Nanobody recognition of a viral TUDOR domain protein

The target was the hypervirulence associated protein TUDOR domain-containing protein from Cheoctovirus.

Target sequence: MSKFKVGDTVIVEASYNESRWGGRKSWEDKVARVGRKYLYLHGDGRKAFDVETGVQKTEYSGSARTVWTPEDWRASQHRKAVAEAIP

Starting nanobody (the binder), numbered sequentially like the target: QVQLVESGGGLVQAGGSLRLSCAASGRTLSDYTVGWFRQAPGKEREIVGAIRFSTGVAYYADSVRGRVTISRDYAQNTVYLQMNSLKPEDTAVYYCAAVEYVGHAISVNPGRYDYWGQGTQVTVSS

Predicted complex (target, then binder):
Amino acid sequence: MSKFKVGDTVIVEASYNESRWGGRKSWEDKVARVGRKYLYLHGDGRKAFDVETGVQKTEYSGSARTVWTPEDWRASQHRKAVAEAIP
Amino acid sequence: QVQLVESGGGLVQAGGSLRLSCAASGRTLSDYTVGWFRQAPGKEREIVGAIRFSTGVAYYADSVRGRVTISRDYAQNTVYLQMNSLKPEDTAVYYCAAVEYVGHAISVNPGRYDYWGQGTQVTVSS
Repeated sequence: MSKFKVGDTVIVEASYNESRWGGRKSWEDKVARVGRKYLYLHGDGRKAFDVETGVQKTEYSGSARTVWTPEDWRASQHRKAVAEAIP
Repeated sequence: QVQLVESGGGLVQAGGSLRLSCAASGRTLSDYTVGWFRQAPGKEREIVGAIRFSTGVAYYADSVRGRVTISRDYAQNTVYLQMNSLKPEDTAVYYCAAVEYVGHAISVNPGRYDYWGQGTQVTVSS
């Protein structure tokens, strides 16, 4: 079952290549369209994201962004912070 | 702590098949996403695909679409990469990596993976 609906706010995580350049690591966008396999965002309607994995369809994975629900993004960031704090 | 060991690499003729294994020890992979990455000479490390161990949900890079299958074996705590219709362009060192996952997203960034194997060489001759 898709966790994304048209109009939903999502968090876009920058690709590996983008994050290495020192730019934005993540930002908000909204779901513009949801197909059977891919969803598309308002910020750039030409980029397709797999509805099951959140991963952008691209020939080079270093250019792939990832979409997250806000809940999953927050949980991912909390887990990362806890892992980094362990002595 | 998770230790990962790849095996199954080698020399294969174009059009052939090869199965790589990634055996894990230290902890069960049940809470992990396991990714397969490769790095050809002079190129950056790139994801081949990844699997959420508990659910079997997998991601495959477009460059290998239709030629690769990732599977897992719970009893052996092992992930497999089956590669078919191999091309010389598939020549690379292949690595498995693991990261504890949250939610439904699959991590494709090598920088998000915490544990890495030493790699296994795959060479595809024409």

All structures and binding outcomes here are computed predictions, with no laboratory measurement behind them.

Round 1. Four changes were made in the binder's CDR3 loop: Val102 to Tyr, Ala105 to Asn, Ile106 to Tyr and Val108 to Tyr. Predicted affinity fell. Neither design had a reliable pose on the target, so contacts could not explain the loss.

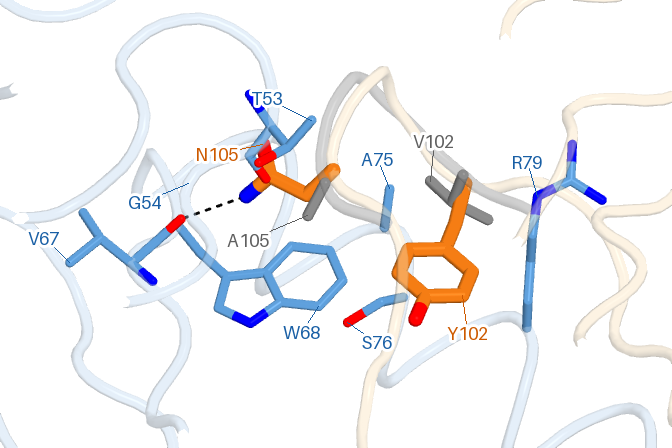
Val102 to Tyr and Ala105 to Asn near target Thr53, Trp68 and Arg79, with old side chains gray, new ones orange and target residues blue. Only one of the repeated predictions is pictured each time, with dashes for its possible hydrogen bonds; the text follows the consensus of the predictions, so the two can differ.

Round 2. Changing CDR3 Ile106 to Arg was predicted to diminish binding. A flexible cation replaced a branched hydrocarbon, but the docking remained too uncertain to show why that mattered. The starting design stayed in place.

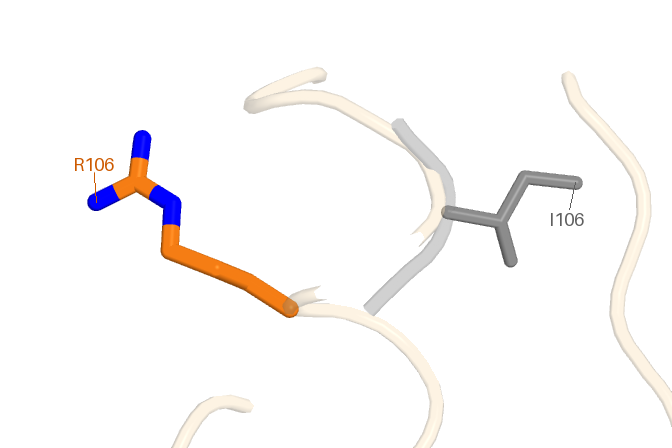
Ile106 to Arg, with the old binder laid onto the new pose and no target residue near enough to draw.

Round 3. With CDR3 Asp114 changed to Val, computed binding went up. A credible pose emerged, in which the valine rested against Ala83 and Glu84 on a target helix. Removing a carboxylate near Glu84 probably relieved repulsion, while valine offered a nonpolar partner for Ala83. This design became the current lead.

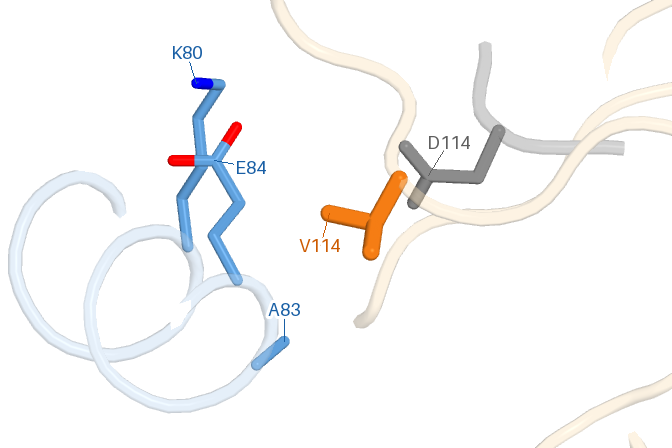
Asp114 to Val beside target Lys80, Ala83 and Glu84.

Round 4. CDR3 Ser107 was changed to Glu, and predicted affinity fell sharply. The serine had only grazed target Trp68, and the variant had no dependable pose. An added negative charge near target Glu13 was a plausible cause.

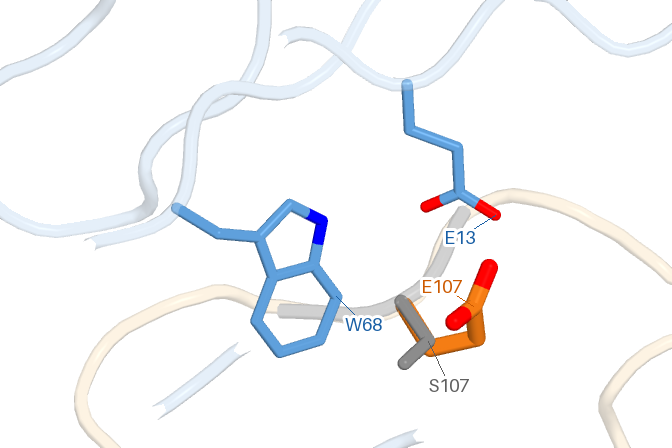
Ser107 to Glu with target Glu13 and Trp68.

Round 5. Tyr59 to Lys in CDR2 was combined with Ser107 to Pro, Gly111 to Ser and Arg112 to Leu in CDR3. Computed binding went down steeply, and the pose became uncertain. Tyr59 had lain against target Val55. Arg112 had packed on target Glu13 and Trp68, formed a salt bridge with Glu13 and hydrogen-bonded to Ser76 and Gln77. Leucine could supply none of those polar bonds, although the loss could not be assigned to one change.

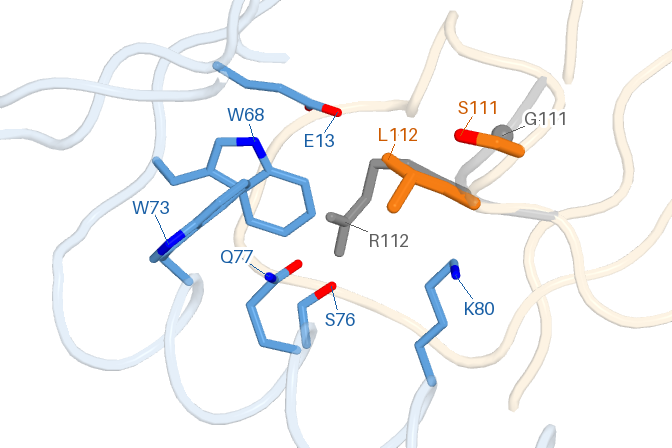
Arg112 to Leu and Gly111 to Ser, laid onto the earlier pose near target Glu13, Ser76, Gln77 and Lys80.

Round 6. Shortening CDR3 Val114 to Ala lowered predicted affinity and left no well-defined pose. Alanine probably reached too little of target Ala83 and Glu84, suggesting that valine contributed useful packing as well as removing a charge.

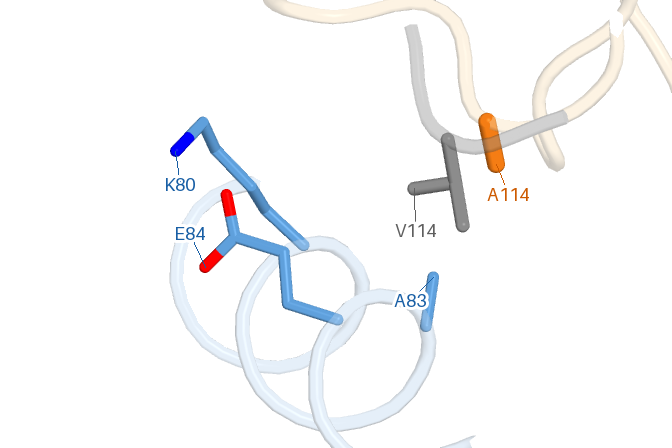
Val114 to Ala beside target Lys80, Ala83 and Glu84.

Round 7. For CDR3 Pro110 to Asn, computed binding went down. The proline had packed against target Tyr16, whereas the variant could not be placed with confidence. Proline may have served both to meet the aromatic ring and to stiffen the loop.

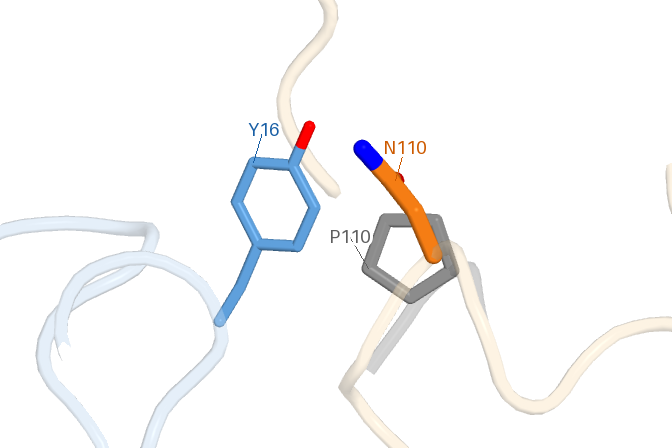
Pro110 to Asn next to target Tyr16.

Round 8. Lengthening CDR3 Val102 to Ile was predicted to diminish binding. Isoleucine kept valine's contacts with target Asp72, Ala75 and Arg79 and also reached Ser76. The broader contact did not explain the decline, though the extra carbon may have fitted poorly against the helix.

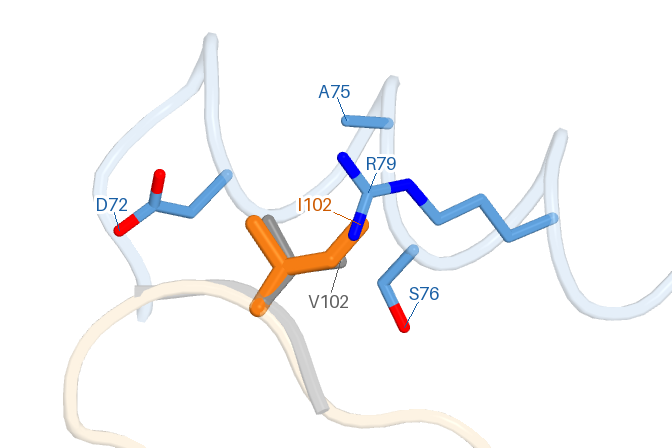
Val102 to Ile against target Asp72, Ala75, Ser76 and Arg79.

Round 9. When CDR3 Asn109 was changed to Leu, predicted affinity fell markedly. Asparagine had packed on target Tyr16, and the leucine variant lacked a trustworthy pose. Since the two residues are similar in size, the polar amide probably mattered.

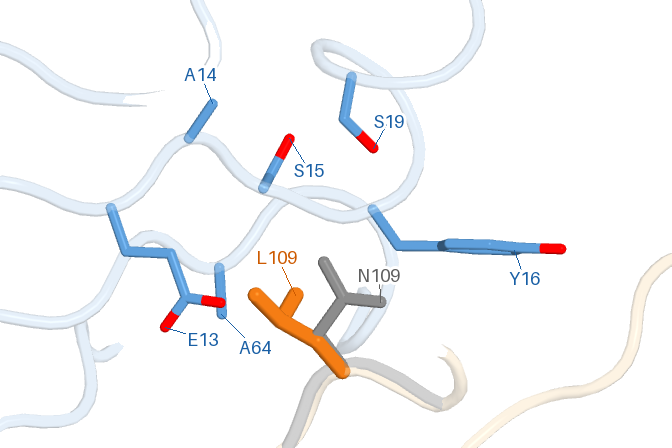
Asn109 to Leu, laid onto the earlier pose near target Ser15, Tyr16 and Ser19.

Round 10. Glu100 to Gln and Asn109 to Tyr, both in CDR3, sent computed binding far down. No reliable pose remained. Glutamine could not keep Glu100's salt bridge to target Arg79, and tyrosine put a bulky ring where asparagine had met target Tyr16. Round 9 made position 109 a suspect, but the effects were not separated.

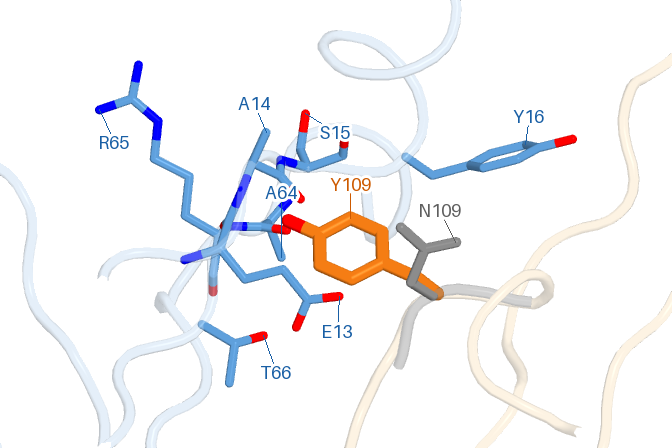
Asn109 to Tyr, laid onto the earlier pose near target Glu13, Tyr16 and Thr66.

Round 11. CDR2 Tyr59 to Leu was paired with CDR3 Gly111 to Tyr, and predicted affinity fell. Leu59 kept the contact with target Val55 and added Thr53. Tyr111 lay against target Tyr16 and Arg20, whereas glycine had merely brushed Lys80. The backbone of binder Tyr101 also gained a hydrogen bond to target Arg79. These additions left the decline unexplained, and the round 3 design remained the current lead.

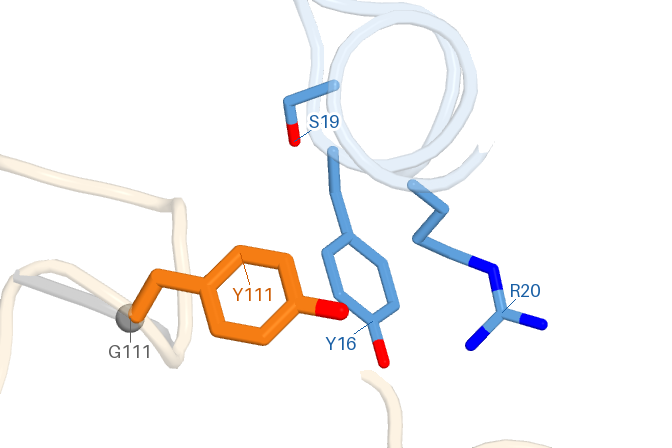
Gly111 to Tyr near target Tyr16, Ser19 and Arg20.

Round 12. Changing CDR3 Glu100 to Pro was predicted to boost binding. The salt bridge to target Arg79 disappeared, but proline still packed on that residue and also met Ala83. New hydrogen bonds joined the binder's Tyr101 backbone to target Arg79 and binder Ser107 to target Glu13. Proline may have held the loop in a favorable shape, outweighing the lost charge pair. The change was carried forward.

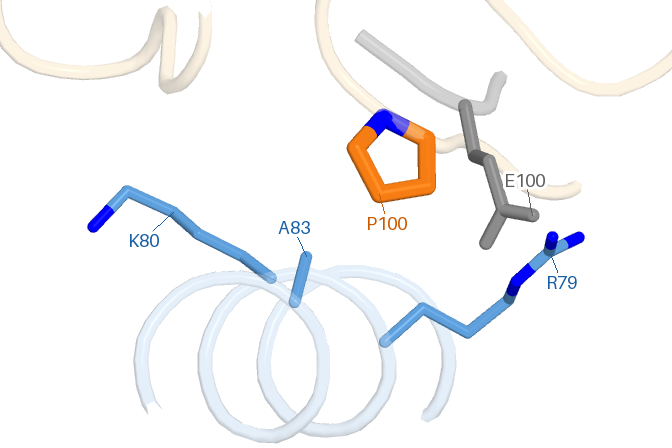
Glu100 to Pro beside target Arg79, Lys80 and Ala83.

Round 13. With CDR3 Ser107 changed to Arg, computed binding went down sharply. In place of serine's hydrogen bond to target Glu13, arginine formed a salt bridge there, packed on Trp68 and hydrogen-bonded to Ser76. Binder Arg112, however, lost its hydrogen bonds to target Ser76 and Gln77 while gaining contact with Lys80. The two arginines appeared to compete for one polar site.

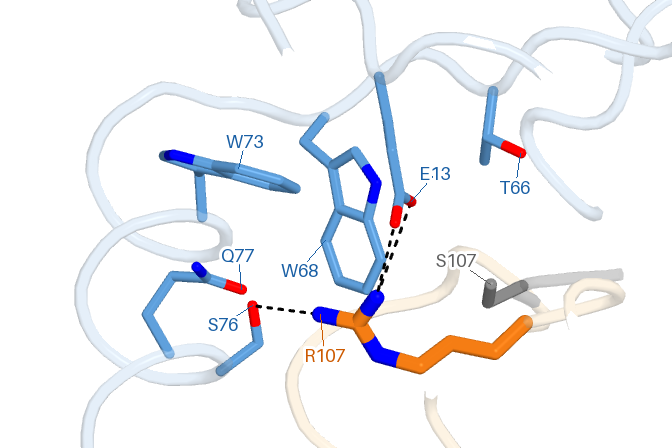
Ser107 to Arg among target Glu13, Trp68, Ser76 and Gln77.

Round 14. CDR3 received Gly103 to Ser, Ala105 to Leu, Ile106 to Tyr and Gly111 to Ser. Predicted affinity fell a long way, and the pose was no longer secure. The glycines had made only glancing contacts, with target Asp72 and Lys80 respectively. Ala105 had rested on target Trp68, and Ile106 had packed on target Thr53 with a hydrogen bond between their backbones. Every replacement was larger, so crowding was possible, but no single cause was isolated.

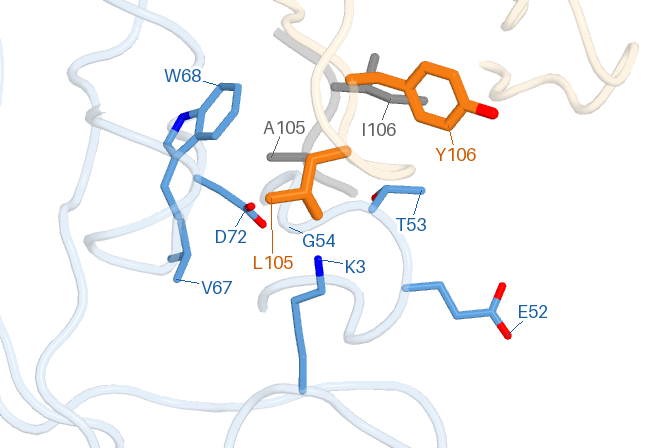
Ala105 to Leu and Ile106 to Tyr near target Thr53, Gly54 and Trp68.

Round 15. Together, Ser107 to Arg and Asn109 to Gly in CDR3 were predicted to diminish binding greatly. The variant had no convincing pose. Arginine again replaced the serine bonded to target Glu13 while binder Arg112 was still present. Glycine removed the side chain that had packed on target Tyr16 and, in the current lead, hydrogen-bonded to Ser19. Either change could have contributed.

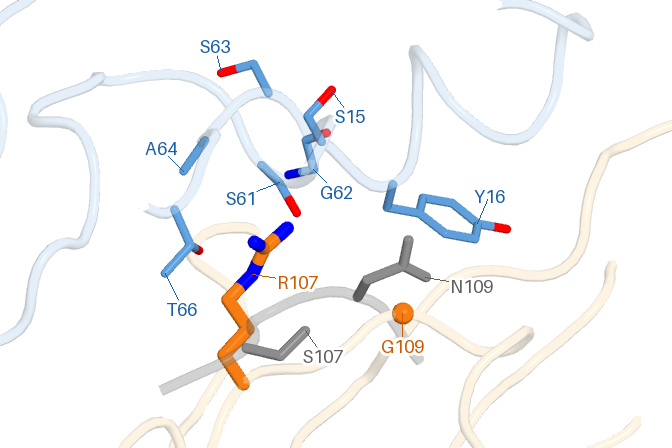
Asn109 to Gly and Ser107 to Arg, with target Ser15, Tyr16, Ala64 and Thr66.

Round 16. CDR2 Tyr59 to Asp accompanied Ala105 to Val, Ser107 to Asn and Gly111 to Tyr in CDR3. Computed binding went down heavily, with no reliable docking. The original residues had touched target Val55, Trp68, Glu13 and, faintly, Lys80, in that order. Aspartate seemed a poor partner for nonpolar Val55, but its share of the loss was unknown. The round 12 design stood.

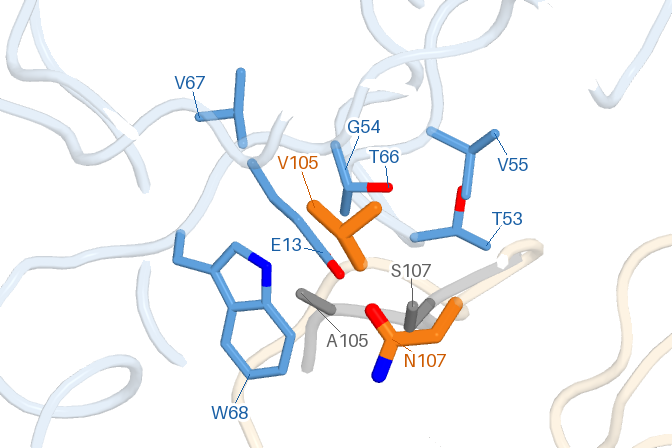
Ala105 to Val and Ser107 to Asn, laid onto the earlier pose near target Glu13, Thr66 and Trp68.

Round 17. After Gly111 to Asn and Arg112 to Asn in CDR3, predicted affinity rose. Asn111 packed on target Tyr16, and its backbone hydrogen-bonded to Lys80. Asn112 gave up arginine's salt bridge to target Glu13 and its bonds to Ser76 and Gln77, but hydrogen-bonded to Glu13 and Lys80. Binder Val99 gained packing on target Lys80, and the backbones of binder Val102 and Ile106 bonded to target Ser76 and Thr66, respectively. An amide can both donate and accept hydrogen bonds, which may have suited this site of mixed charge. Both changes entered the current lead.

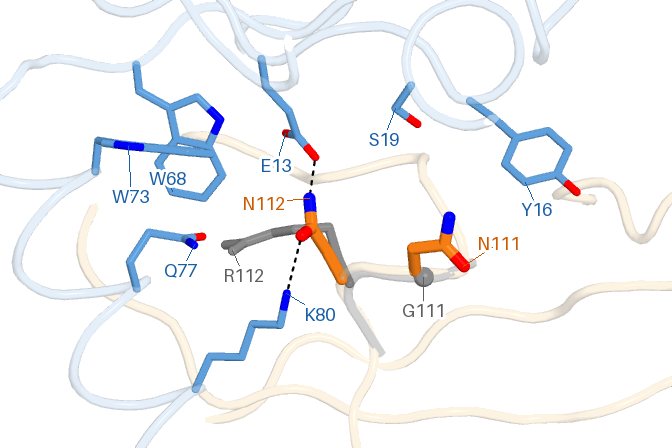
Arg112 to Asn and Gly111 to Asn near target Glu13, Tyr16, Gln77 and Lys80.

Round 18. Tyr101 to His, His104 to Gly, Ala105 to Thr and Ser107 to Arg were combined in CDR3, and computed binding went up. His101 packed on target Trp68, without tyrosine's backbone bond to Arg79. Gly104 traded contact with target Lys3 for light touches on Glu52, Thr53 and Asp72. Thr105 kept alanine's contact with target Trp68, added Gly54 and Thr66, and hydrogen-bonded to the Val67 backbone. Arg107 formed a salt bridge with target Glu13, packed on Trp68 and bonded to Gln77. Binder Asp31 gained a salt bridge to target Arg79, while hydrogen bonds from binder Ile106, Asn109 and Asn112 to target Thr66, Ser19 and Lys80, respectively, were lost. Unlike in round 13, Arg107 had no rival arginine at 112, which may have let it fit. All four changes were kept, with none separately credited.

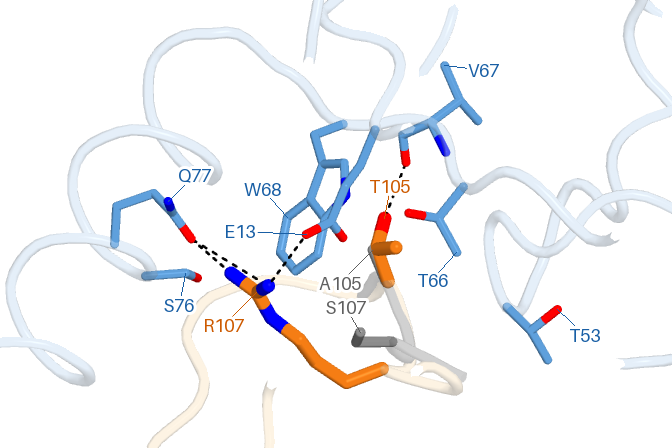
Ala105 to Thr and Ser107 to Arg near target Glu13, Val67, Trp68 and Gln77.

Round 19. With Thr105 to Ile and Arg107 to Gly in CDR3, predicted affinity fell steeply. Isoleucine packed on target Phe4, Thr53 and Trp68 but lacked the hydroxyl to bond with the Val67 backbone. Glycine kept no stable target contact, forfeiting arginine's links to Glu13, Trp68 and Gln77. Hydrogen bonds from binder Glu44 to target Tyr16 and from the binder's Val102 backbone to target Ser76 also vanished. New ones, from the binder's His101 backbone to target Arg79 and from binder Asn109 to the target's Ala14 and Tyr16 backbone, apparently could not compensate.

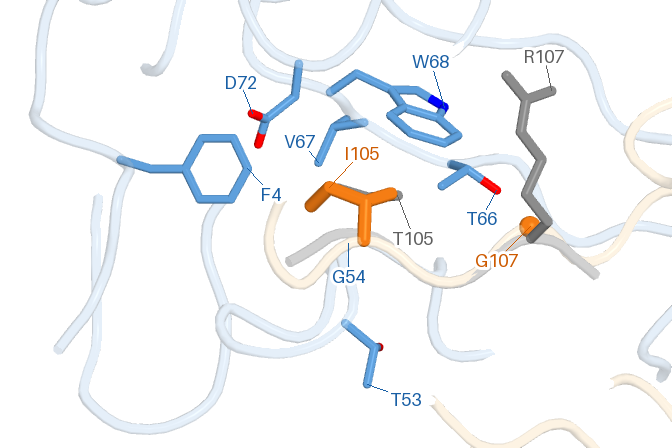
Thr105 to Ile and Arg107 to Gly, with target Phe4, Thr53, Val67 and Trp68.

The round 18 design was the best overall, with a confidently modelled interface and predicted affinity far above that of the start. It carried Pro100, His101, Gly104, Thr105, Arg107, Asn111, Asn112 and Val114.

Final sequence: QVQLVESGGGLVQAGGSLRLSCAASGRTLSDYTVGWFRQAPGKEREIVGAIRFSTGVAYYADSVRGRVTISRDYAQNTVYLQMNSLKPEDTAVYYCAAVPHVGGTIRVNPNNYVYWGQGTQVTVSS

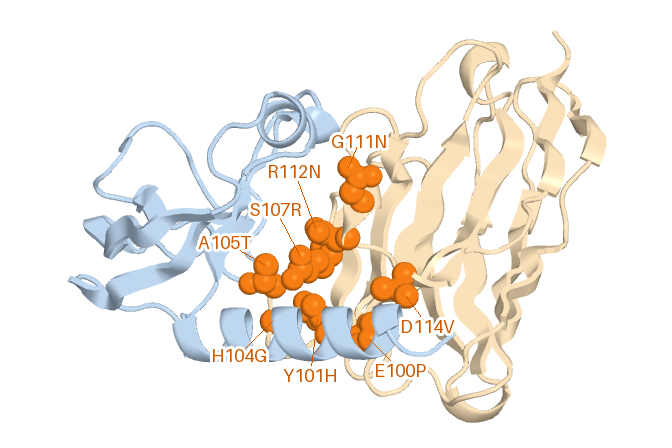
The final complex, with the target pale blue, the binder pale orange and side chains that differ from the start as orange spheres.

The predictions favored a binder whose CDR3 carried most of the interface. Along the target helix from Ala75 to Glu84, they favored compact nonpolar residues: proline at binder position 100 and valine at 102 and 114. Around target Glu13 and Trp68, the preferred arrangement was Thr105 bonded to the target backbone, with Arg107 accompanied by a neutral Asn112, although these came in grouped changes. Target Tyr16 was best met by binder Asn109, Pro110 and Asn111. Further support came from binder Ile106 against target Thr53, Tyr59 against Val55, and the salt bridges of binder Asp31 and Glu44 to target Arg79 and Arg20.

The predictions disfavored acidic residues at binder positions 107 and 114, arginines at both 107 and 112, replacement of Asn109 or Pro110, a longer side chain at 102 and a shorter one at 114. Added contacts alone did not ensure higher predicted affinity, and changes were best judged together with their neighbors in the loop.